Q: The target is ammodytoxin C, a basic phospholipase A2 from Vipera ammodytes ammodytes: SLLEFGMMILGETGKNPLTSYSFYGCYCGVGGKGTPKDATDRCCFVHDCCYGNLPDCSPKTDRYKYHRENGAIVCGKGTSCENRICECDRAAAICFRKNLKTYNYIYRNYPDILCKEESEKC

The starting binder is an antibody Fv: VH: QVQLVQSGAEVKKPGASVKVSCKASGYTFIDYTMNWMRQAPGQGLEWMGWISPFYGVAKYADKFQGRVTFTLDTSISTAYMELSRLRSDDTAVYYCARGLNKRSYFDYWGQGTLVTVSS VL: DVVMTQSPLSLPVTLGQPASISCRSSQSLVYQFGNILLHWYLQKPGQSPQLLIYKASNRFSGVPDRFSGSGSGTDFTLKISRVEAEDVGVYYCMQSLKYPFTFGQGTKLEIK

Predicted structure:
Amino acid sequence: SLLEFGMMILGETGKNPLTSYSFYGCYCGVGGKGTPKDATDRCCFVHDCCYGNLPDCSPKTDRYKYHRENGAIVCGKGTSCENRICECDRAAAICFRKNLKTYNYIYRNYPDILCKEESEKC
Amino acid sequence: QVQLVQSGAEVKKPGASVKVSCKASGYTFIDYTMNWMRQAPGQGLEWMGWISPFYGVAKYADKFQGRVTFTLDTSISTAYMELSRLRSDDTAVYYCARGLNKRSYFDYWGQGTLVTVSS
Amino acid sequence: DVVMTQSPLSLPVTLGQPASISCRSSQSLVYQFGNILLHWYLQKPGQSPQLLIYKASNRFSGVPDRFSGSGSGTDFTLKISRVEAEDVGVYYCMQSLKYPFTFGQGTKLEIK
């Protein structure tokens, strides 16, 4: 669920997920349109695509279990949907951590109207 | 202290325009959205839209699209709302209020500006 | 548009007694990472609105702890544990999840 995802992001990045990633760029948050603004925004684009491969799942509400082994996120055993949702979230959290160096405050509250370009295909 | 100070009351005739100012102090003006609401006498609150000083873009509620324009003078930390082609049902108190992002609550409000539209 | 429905619309309360105001939205107000985009304002007589509670349950700075907010999804409650004279006014809930942002009709709290 979005709760586990938020906790995962906090653990990986040290950033508050609500303020740092809820409205970032063109793809972090509600909807998605245009060209991702940077590597962090591209993490969200890929994550949106990952959820798009799960049309019969409920990623926002279906809870999954995970733990850490030597700091690394390990998805626990659950339903097929729960396992796949966890892997989507894991990949995004790792992606955010990898791209912290280029995280850009300018994109933190990026207006939807400025995401005008044709959307990239997954 | 965050403070939003609005221009004084206005009396207008139908068909005219009004421009209300909202001067901000006590915070970094470009880091926050400025929202506009109105409240007709004895009525509830109605959101009109917001403007982002940082990005220089505005979002208008569809009801007001085409009649309202939000502008800024960032050199004096001031936001403006102009409403054109006024009608008697535009009589209301108009408020500015600060938001943190494009889907924010409003933490600080101006004192309100009464605009009366009558012949 | 998201419709916000408050009840009651008029709330007479005896000083020192609790008060409870309900707000129901026509759609879920849950956003990313558990963000709930439902907020409460008080408009005291002759004044502009002031923020009380943001994101359903967070008390704004300077708001007395007798005010609390709760709820999730579509059903929300503002509670005042012991009503004081300064609490008189009109209470509004507001959603900021979808454009246009919308307010409830208001609940007028009065001392009887």
């Amino acid at each position: 669920s979005l709760l586990e995802f938020g906790m995962m992001i906090l653990g990986e990045t040290g950033k508050n997920p609500l303020t740092s990633y809820s409205f970032y760029g063109c793809y972090c948050g509600v909807g998605g349109k245009g060209t991702p603004k940077d590597a962090t925004d591209r993490c969200c684009f890929v994550h949106d695509c990952c959820y798009g491969n799960l049309p019969d799942c409920s990623p926002k509400t279906d809870r999954y279990k995970y733990h850490r082994e030597n700091g690394a996120i390990v998805c626990g055993k659950g339903t097929s949907c729960e396992n796949r949702i966890c892997e989507c979230d894991r990949a995004a959290a790792i992606c955010f951590r990898k791209n912290l160096k280029t995280y850009n405050y300018i994109y933190r509250n990026y207006p939807d109207i400025l995401c005008k370009e044709e959307s990239e295909k997954c | 202290q965050v403070q939003l100070v609005q221009s004084g009351a206005e009396v207008k005739k139908p068909g005219a325009s009004v421009k209300v100012s909202c001067k901000a102090s006590g915070y970094t003006f470009i880091d926050y959205t400025m929202n506009w609401m109105r409240q007709a006498p004895g009525q509830g609150l109605e959101w009109m839209g917001w403007i982002s000083p940082f990005y220089g873009v505005a979002k208008y509620a569809d009801k007001f699209q085409g009649r309202v324009t939000f502008t800024l003078d960032t050199s004096i930390s001031t936001a403006y709302m102009e409403l054109s082609r006024l009608r008697s049902d535009d009589t209301a108190v108009y408020y500015c209020a600060r938001g943190l992002n494009k889907r924010s609550y409003f933490d600080y409000w101006g004192q309100g500006t009464l605009v009366t539209v009558s012949s | 548009d998201v419709v916000m429905t408050q009840s009651p619309l008029s709330l007479p309360v005896t000083l020192g007694q609790p008060a409870s105001i309900s707000c129901r939205s026509s759609q879920s107000l849950v956003y990313q990472f558990g963000n709930i985009l439902l907020h409460w304002y008080l408009q005291k007589p002759g004044q502009s609105p002031q923020l009380l509670i943001y994101k359903a349950s967070n008390r704004f700075s300077g708001v007395p702890d007798r005010f609390s907010g709760s709820g999730s999804g579509t059903d929300f409650t503002l509670k005042i544990s012991r009503v004081e004279a300064e609490d008189v006014g009109v209470y509004y809930c507001m959603q900021s999840l979808k454009y246009p942002f919308t307010f409830g009709q208001g609940t007028k709290l009065e001392i009887k």

Where do they meet?

A: Every structure and binding effect here is computed by modelling the complex, not measured. Numbering is sequential along each chain; binder residues are marked heavy or light, and all others are the target's.

Light CDR1 covers a largely hydrophobic helical surface, including Phe5, Ile9 and Leu18, and reaches the loop at Gly29 and Val30. Heavy CDR2 lies along the stretch from Ile106 to Leu114, while heavy CDR3 meets Phe23, Asn109, Tyr110 and Asp112. Each trial is compared with the current lead, initially this starting design.

Q: What does heavy Asn101 to Asp do in trial 1?

A: The asparagine, in CDR3, rests against Phe23 and Asn109. Computed binding goes down. The variant has no reliable pose, so it is unclear why a similarly sized but charged residue costs anything here.

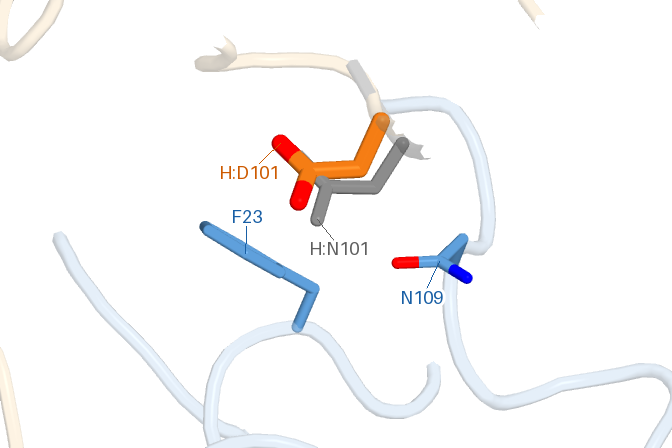
Heavy Asn101 to Asp beside Phe23 and Asn109, with the old side chain gray, the new one orange and target residues blue. These views use one predicted model apiece and draw its polar contacts as dashes; only those that persist from model to model count as bonds in the text.

Q: Trial 2 combines light Tyr31 to Asp with light Gln32 to Phe. What happens?

A: The tyrosine touches Phe23 and Val30 and hydrogen-bonds to the backbone of Ser22 and Val30; the glutamine bonds to the Gly29 backbone. The pair is predicted to be deleterious. The new contacts are uncertain, but losing those bonds could contribute.

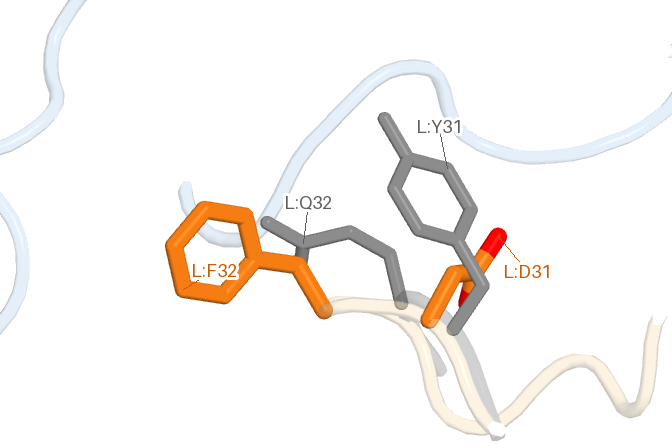
Light Tyr31 to Asp and light Gln32 to Phe, with the old binder overlaid on the new pose and no target residue near enough to draw.

Q: And trial 3, heavy Asn101 to Gly with light Gln32 to Trp?

A: The asparagine contacts Phe23 and Asn109, the glutamine Gly29. Computed binding stays about level, so neither mutation is kept. No dependable pose emerges; perhaps neither original side chain is essential, or the effects cancel.

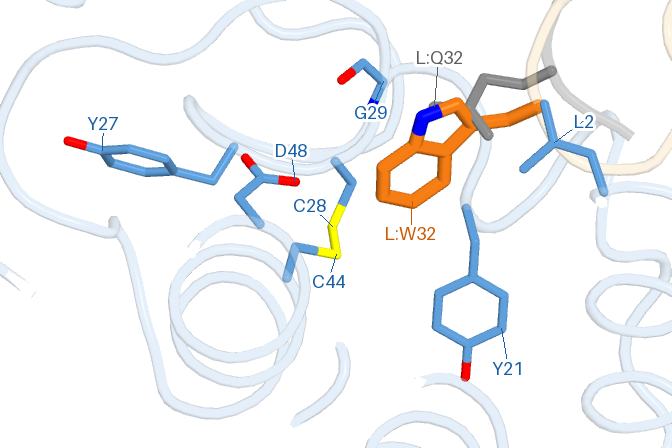
Light Gln32 to Trp, with target residues including Leu2, Tyr21 and Gly29.

Q: How about heavy Tyr55 to Ala plus heavy Arg103 to Phe in trial 4?

A: The tyrosine bonds to the Ile106 backbone and lies against Asn109, Tyr110, Pro111 and Leu114. The arginine touches Phe23 and forms a salt bridge with Asp112. Replacing both is predicted to diminish binding. The pose is uncertain, but losing either the tyrosine's broad contact or the arginine's charge could explain it.

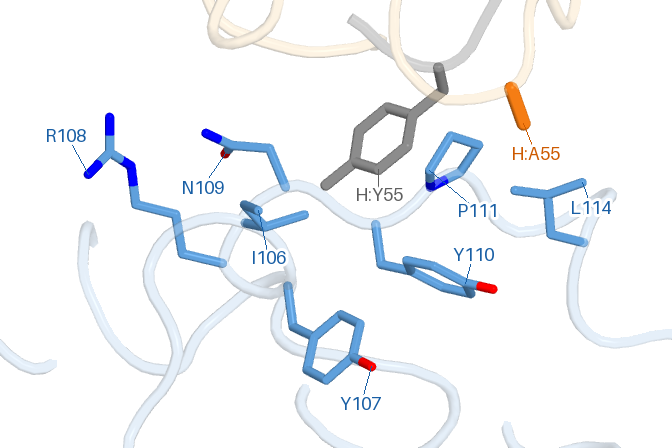
Heavy Tyr55 to Ala, with target residues including Ile106, Pro111 and Leu114.

Q: Trial 5 changes heavy Phe54 to Tyr. How does it fare?

A: This CDR2 phenylalanine leans on Ile106. Adding a hydroxyl lowers computed binding, and without a trustworthy pose the cause stays open.

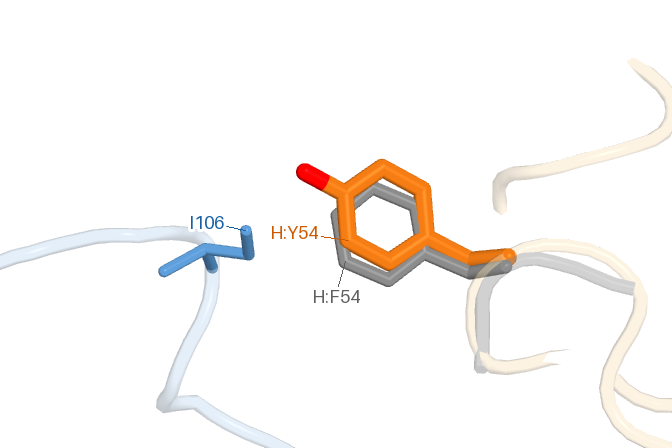
Heavy Phe54 to Tyr beside Ile106.

Q: What if heavy Phe54 to Tyr comes with heavy Val57 to Ile, as in trial 6?

A: The phenylalanine touches Ile106, and the valine meets Pro111, Ile113 and Leu114. Computed binding falls. The contacts cannot be placed reliably, but the larger isoleucine evidently does not offset the tyrosine.

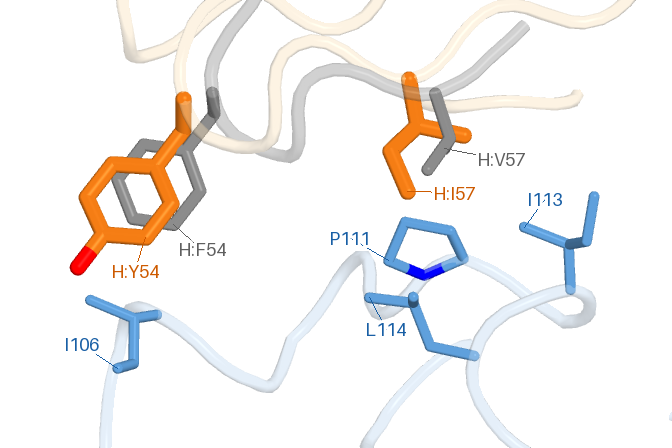
Heavy Val57 to Ile and heavy Phe54 to Tyr, with Ile106, Pro111, Ile113 and Leu114.

Q: What about trial 7, heavy Tyr55 to Leu?

A: The tyrosine spans Asn109 to Pro111 and Leu114 while bonding to the Ile106 backbone. The mutation is predicted to be deleterious. Although the pose is unsettled, hydrophobicity alone seems insufficient: leucine offers neither a flat ring nor a hydroxyl.

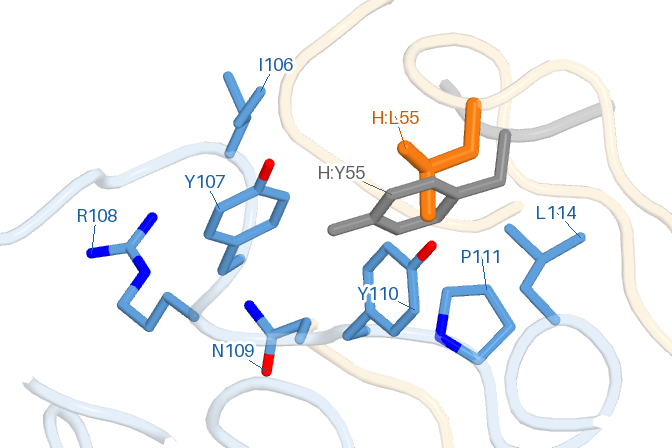
Heavy Tyr55 to Leu, with target residues including Ile106, Asn109 and Tyr110.

Q: And light Phe33 to Val in trial 8?

A: That ring nestles among Phe5, Gly6, Ile9, Pro17, Leu18 and Tyr21. Computed binding drops. There is no firm pose, but valine is probably too short to fill this hydrophobic pocket.

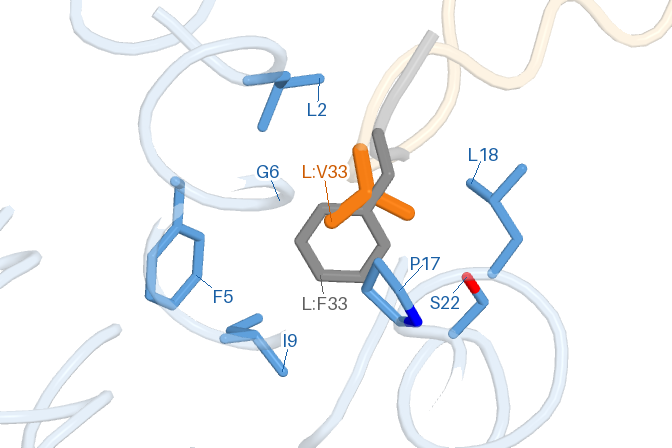
Light Phe33 to Val, with target residues including Phe5, Ile9 and Leu18.

Q: Trial 9 takes heavy Phe54 to Lys. What is the result?

A: Exchanging the ring on Ile106 for a flexible, charged side chain is predicted to diminish binding in this background. The modelled complex is too uncertain to say why.

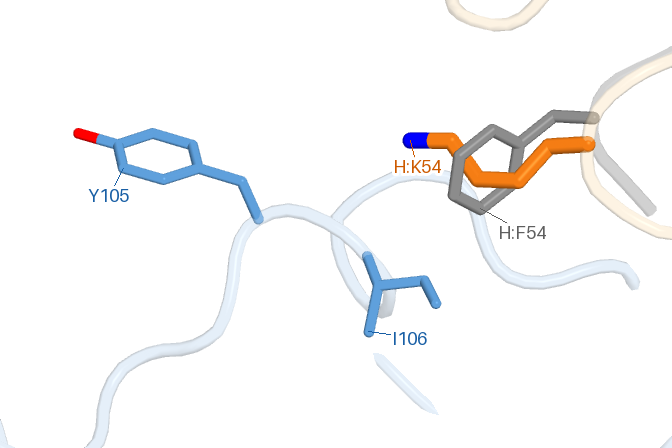
Heavy Phe54 to Lys beside Tyr105 and Ile106.

Q: What of heavy Phe54 to Ile, trial 10?

A: The residue touching Ile106 stays hydrophobic but becomes branched. Computed binding goes down, with no reliable pose to explain it. The starting design remains the current lead.

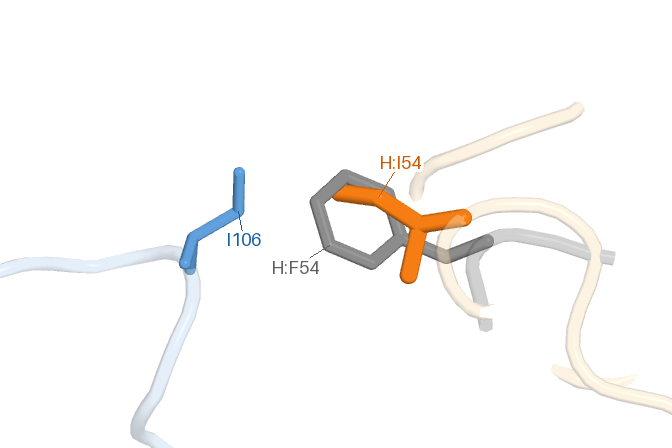
Heavy Phe54 to Ile next to Ile106.

Q: Trial 11 pairs heavy Tyr55 to Glu with light Gln32 to Leu. What follows?

A: Both original residues hydrogen-bond to target backbone, at Ile106 and Gly29 respectively. The combination is predicted to be deleterious, and its contacts are unresolved. Losing the ring would fit the other results at heavy position 55, though the light mutation may contribute.

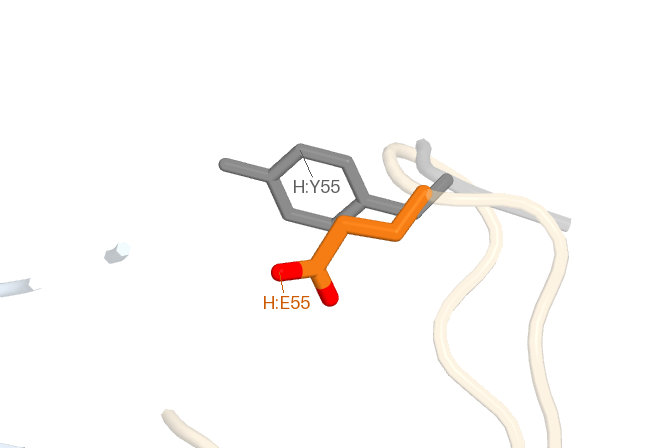
Heavy Tyr55 to Glu, with the old binder overlaid on the new pose and no target residue near enough to draw.

Q: What does heavy Ser52 to Met do in trial 12?

A: This CDR2 serine has no consistent contact with the target. Computed binding goes up, and the variant becomes the current lead. Methionine reaches Asn109 and Pro111, so its longer nonpolar chain probably fills unused space. Elsewhere, heavy Lys102 gains a backbone hydrogen bond to Asn109, and light Tyr31 settles against Ser22.

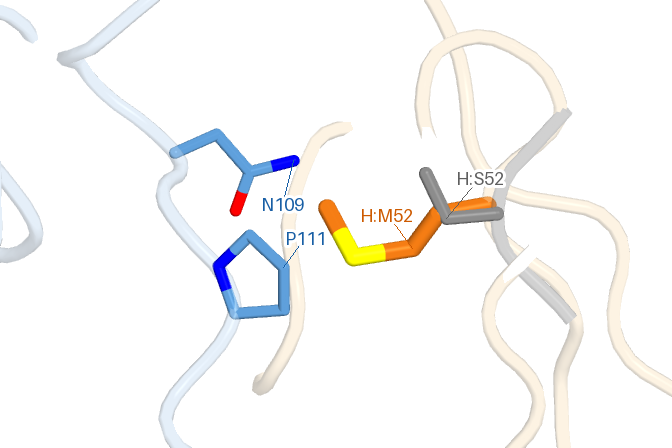
Heavy Ser52 to Met beside Asn109 and Pro111.

Q: And trial 13, heavy Phe54 to Lys with light Asn35 to Met?

A: The phenylalanine touches Ile106, and the asparagine, in CDR1, touches Leu18. The pair is predicted to boost binding greatly, and both mutations are carried forward. Lysine only grazes Ile106, while methionine lies against Leu18, plausibly a good nonpolar match. The same lysine was unfavorable alone in the starting design, so methionine may supply the gain, or heavy Met52 may alter what its loop tolerates. This trial cannot separate those possibilities.

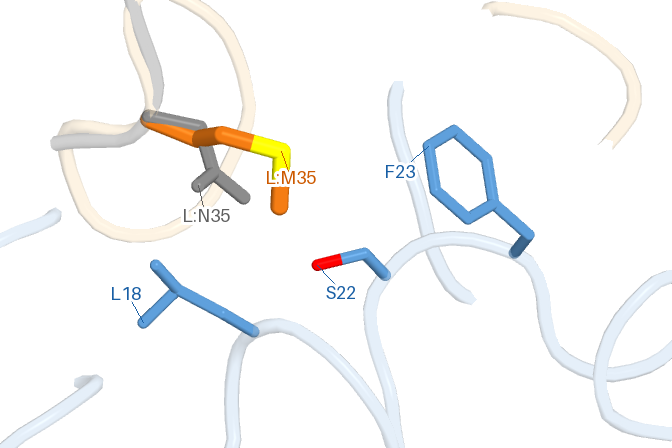
Light Asn35 to Met with Leu18, Ser22 and Phe23.

Q: Trial 14 makes light Gln32 to Tyr and light Met35 to Gln. How does that compare?

A: Beforehand, these residues rest on Gly29 and Leu18 respectively. Computed binding rises slightly, making this the current lead. Tyrosine reaches Leu2 and Phe5 as well as Gly29; glutamine keeps Leu18 and adds a hydrogen bond to Ser22. Either addition might account for the small gain. Meanwhile, heavy Asn101 loses touch with Asn109.

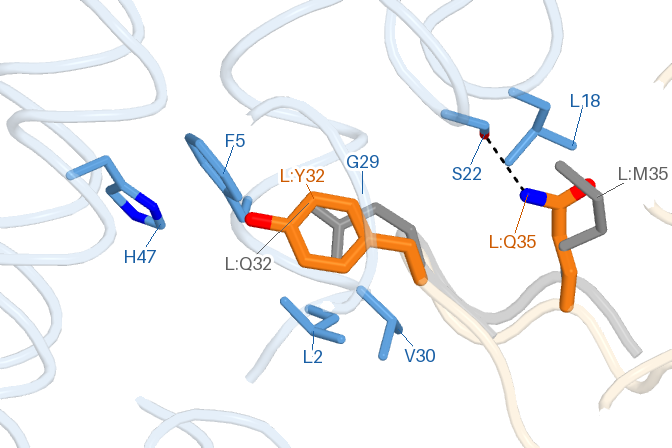
Light Gln32 to Tyr and light Met35 to Gln, with target residues including Leu2, Phe5, Leu18 and Ser22.

Q: What happens with light Tyr32 to Gln and light Leu97 to Tyr in trial 15?

A: The old tyrosine contacts Leu2, Phe5 and Gly29; the leucine, in CDR3, has no stable target partner. The pair is predicted to be beneficial, and both are kept. The restored glutamine touches only Gly29, and light Tyr97 just brushes Val30. Heavy Lys54 now rests on Ile106, while light Tyr31 gains contact with Gly29 but loses its bond to the Ser22 backbone. These shifts do not clearly explain the gain.

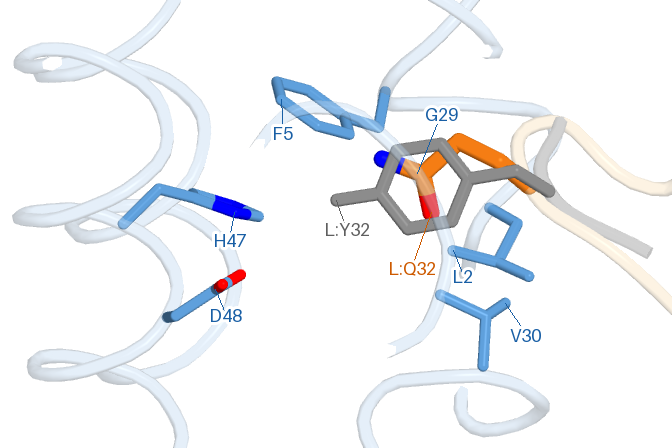
Light Tyr32 to Gln, with target residues including Leu2, Phe5 and Gly29.

Q: How about trial 16, heavy Gly56 to Asn with heavy Asn101 to Asp?

A: The glycine makes no lasting contact, and the asparagine touches Phe23. The result is predicted to be neutral, so the current lead stands. Heavy Asn56 finds no steady partner, and aspartate keeps the Phe23 contact, which apparently needs no amide. Heavy Lys54, heavy Tyr55 and heavy Val57 lose contact with Ile106, Asn109 and Pro111 respectively. Why the aspartate's earlier penalty is absent is unclear.

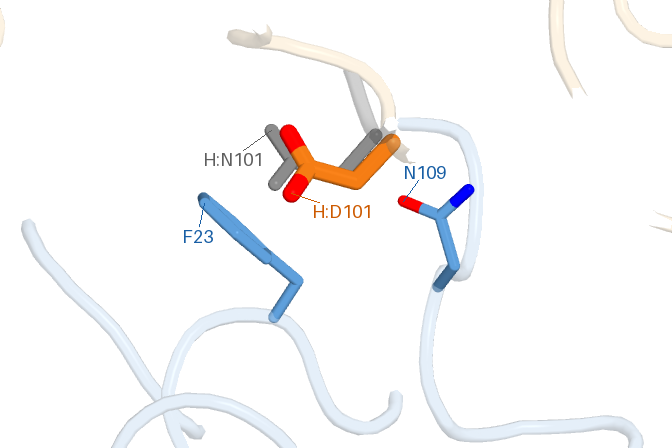
Heavy Asn101 to Asp with Phe23 and Asn109.

Q: And light Tyr99 to His in trial 17?

A: This CDR3 tyrosine only skims Asp112. Computed binding hardly moves, and the mutation is not kept. Histidine has no steady contact, suggesting a peripheral position. Heavy Asn101 regains Asn109, while heavy Tyr55 loses its contact there, heavy Lys102 its backbone bond there, and heavy Lys54 its contact with Ile106.

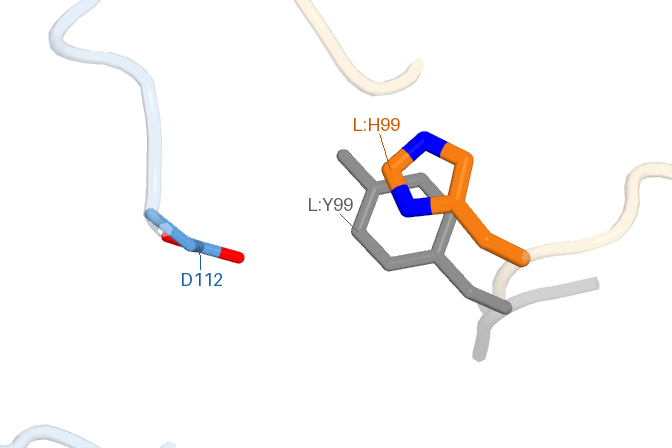
Light Tyr99 to His beside Asp112.

Q: Trial 18 joins light Gln32 to Glu with light Gln35 to Met. What is predicted?

A: The first glutamine touches Gly29; the second touches Leu18 and bonds to Ser22. Predicted binding is about the same, leaving the current lead in place. Glutamate stays on Gly29, methionine meets Leu18 and Phe23, and heavy Tyr55 loses Asn109. Extra nonpolar contact may compensate for the missing hydrogen bond.

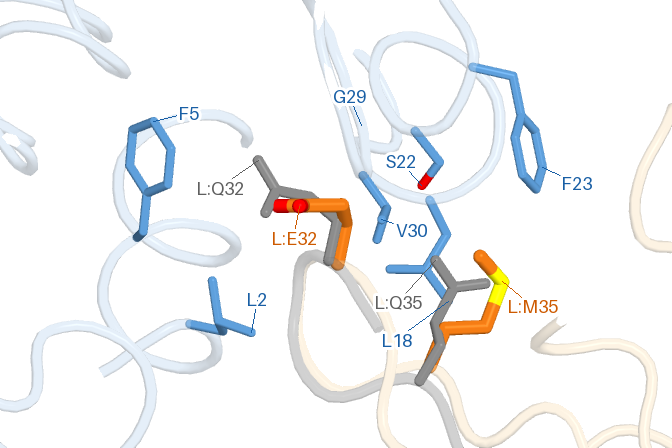
Light Gln32 to Glu and light Gln35 to Met, with target residues including Leu18, Phe23 and Gly29.

Q: What about heavy Leu100 to Glu with light Gln35 to Met in trial 19?

A: The leucine, in CDR3, scarcely reaches Asn109, and the glutamine engages Leu18 and Ser22. The pair is predicted to be neutral and is not carried forward. Glutamate remains at the fringe of Asn109, methionine again meets Leu18 and Phe23, and heavy Lys54 slips off Ile106. The new charge is probably too peripheral to matter much.

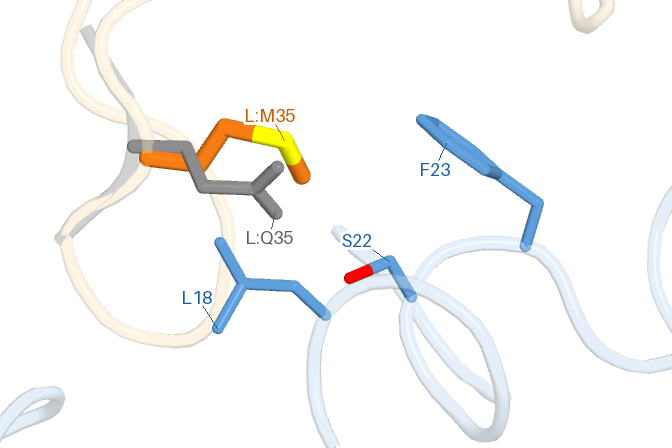
Light Gln35 to Met beside Leu18, Ser22 and Phe23.

Q: Which design is best overall?

A: The one from trial 15: VH: QVQLVQSGAEVKKPGASVKVSCKASGYTFIDYTMNWMRQAPGQGLEWMGWIMPKYGVAKYADKFQGRVTFTLDTSISTAYMELSRLRSDDTAVYYCARGLNKRSYFDYWGQGTLVTVSS VL: DVVMTQSPLSLPVTLGQPASISCRSSQSLVYQFGQILLHWYLQKPGQSPQLLIYKASNRFSGVPDRFSGSGSGTDFTLKISRVEAEDVGVYYCMQSYKYPFTFGQGTKLEIK

It carries heavy Ser52 to Met, heavy Phe54 to Lys, light Asn35 to Gln and light Leu97 to Tyr. Its computed binding is far above the start's, and its interface is confidently predicted.

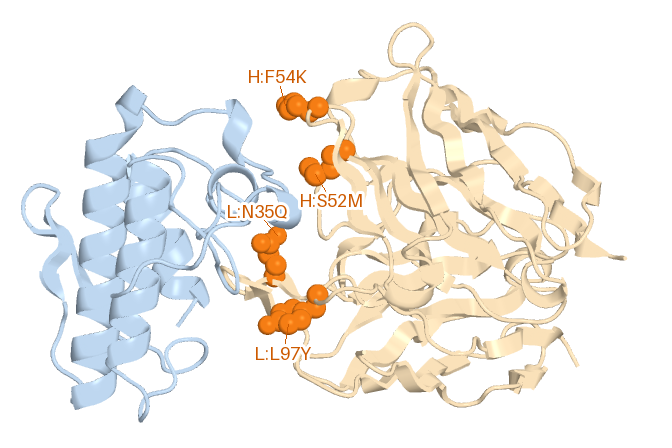
The whole final complex, target pale blue and binder pale orange, with side chains that differ from the start as orange spheres.

Q: What does this target want from a binder?

A: The predictions favor aromatic anchors on both chains: light Phe33 in the pocket around Phe5, Ile9 and Leu18, and heavy Tyr55 against Pro111, bonded to the Ile106 backbone. Light Tyr31 covers Phe23 and Val30, and the positive heavy Lys102 and heavy Arg103 pair with Asp112, though none of these three is varied alone.

Near Pro111, they favor nonpolar reach from heavy Met52, the only gain traceable to one mutation, alongside heavy Val57. At light position 35, a long side chain on Leu18 appears suitable, either glutamine or methionine. Heavy Lys54 and light Tyr97 are supported only in combination, and light position 32 seems fairly tolerant.

The predictions argue against shrinking light Phe33, removing the ring of heavy Tyr55, or assuming that a mutation behaves alike in every background.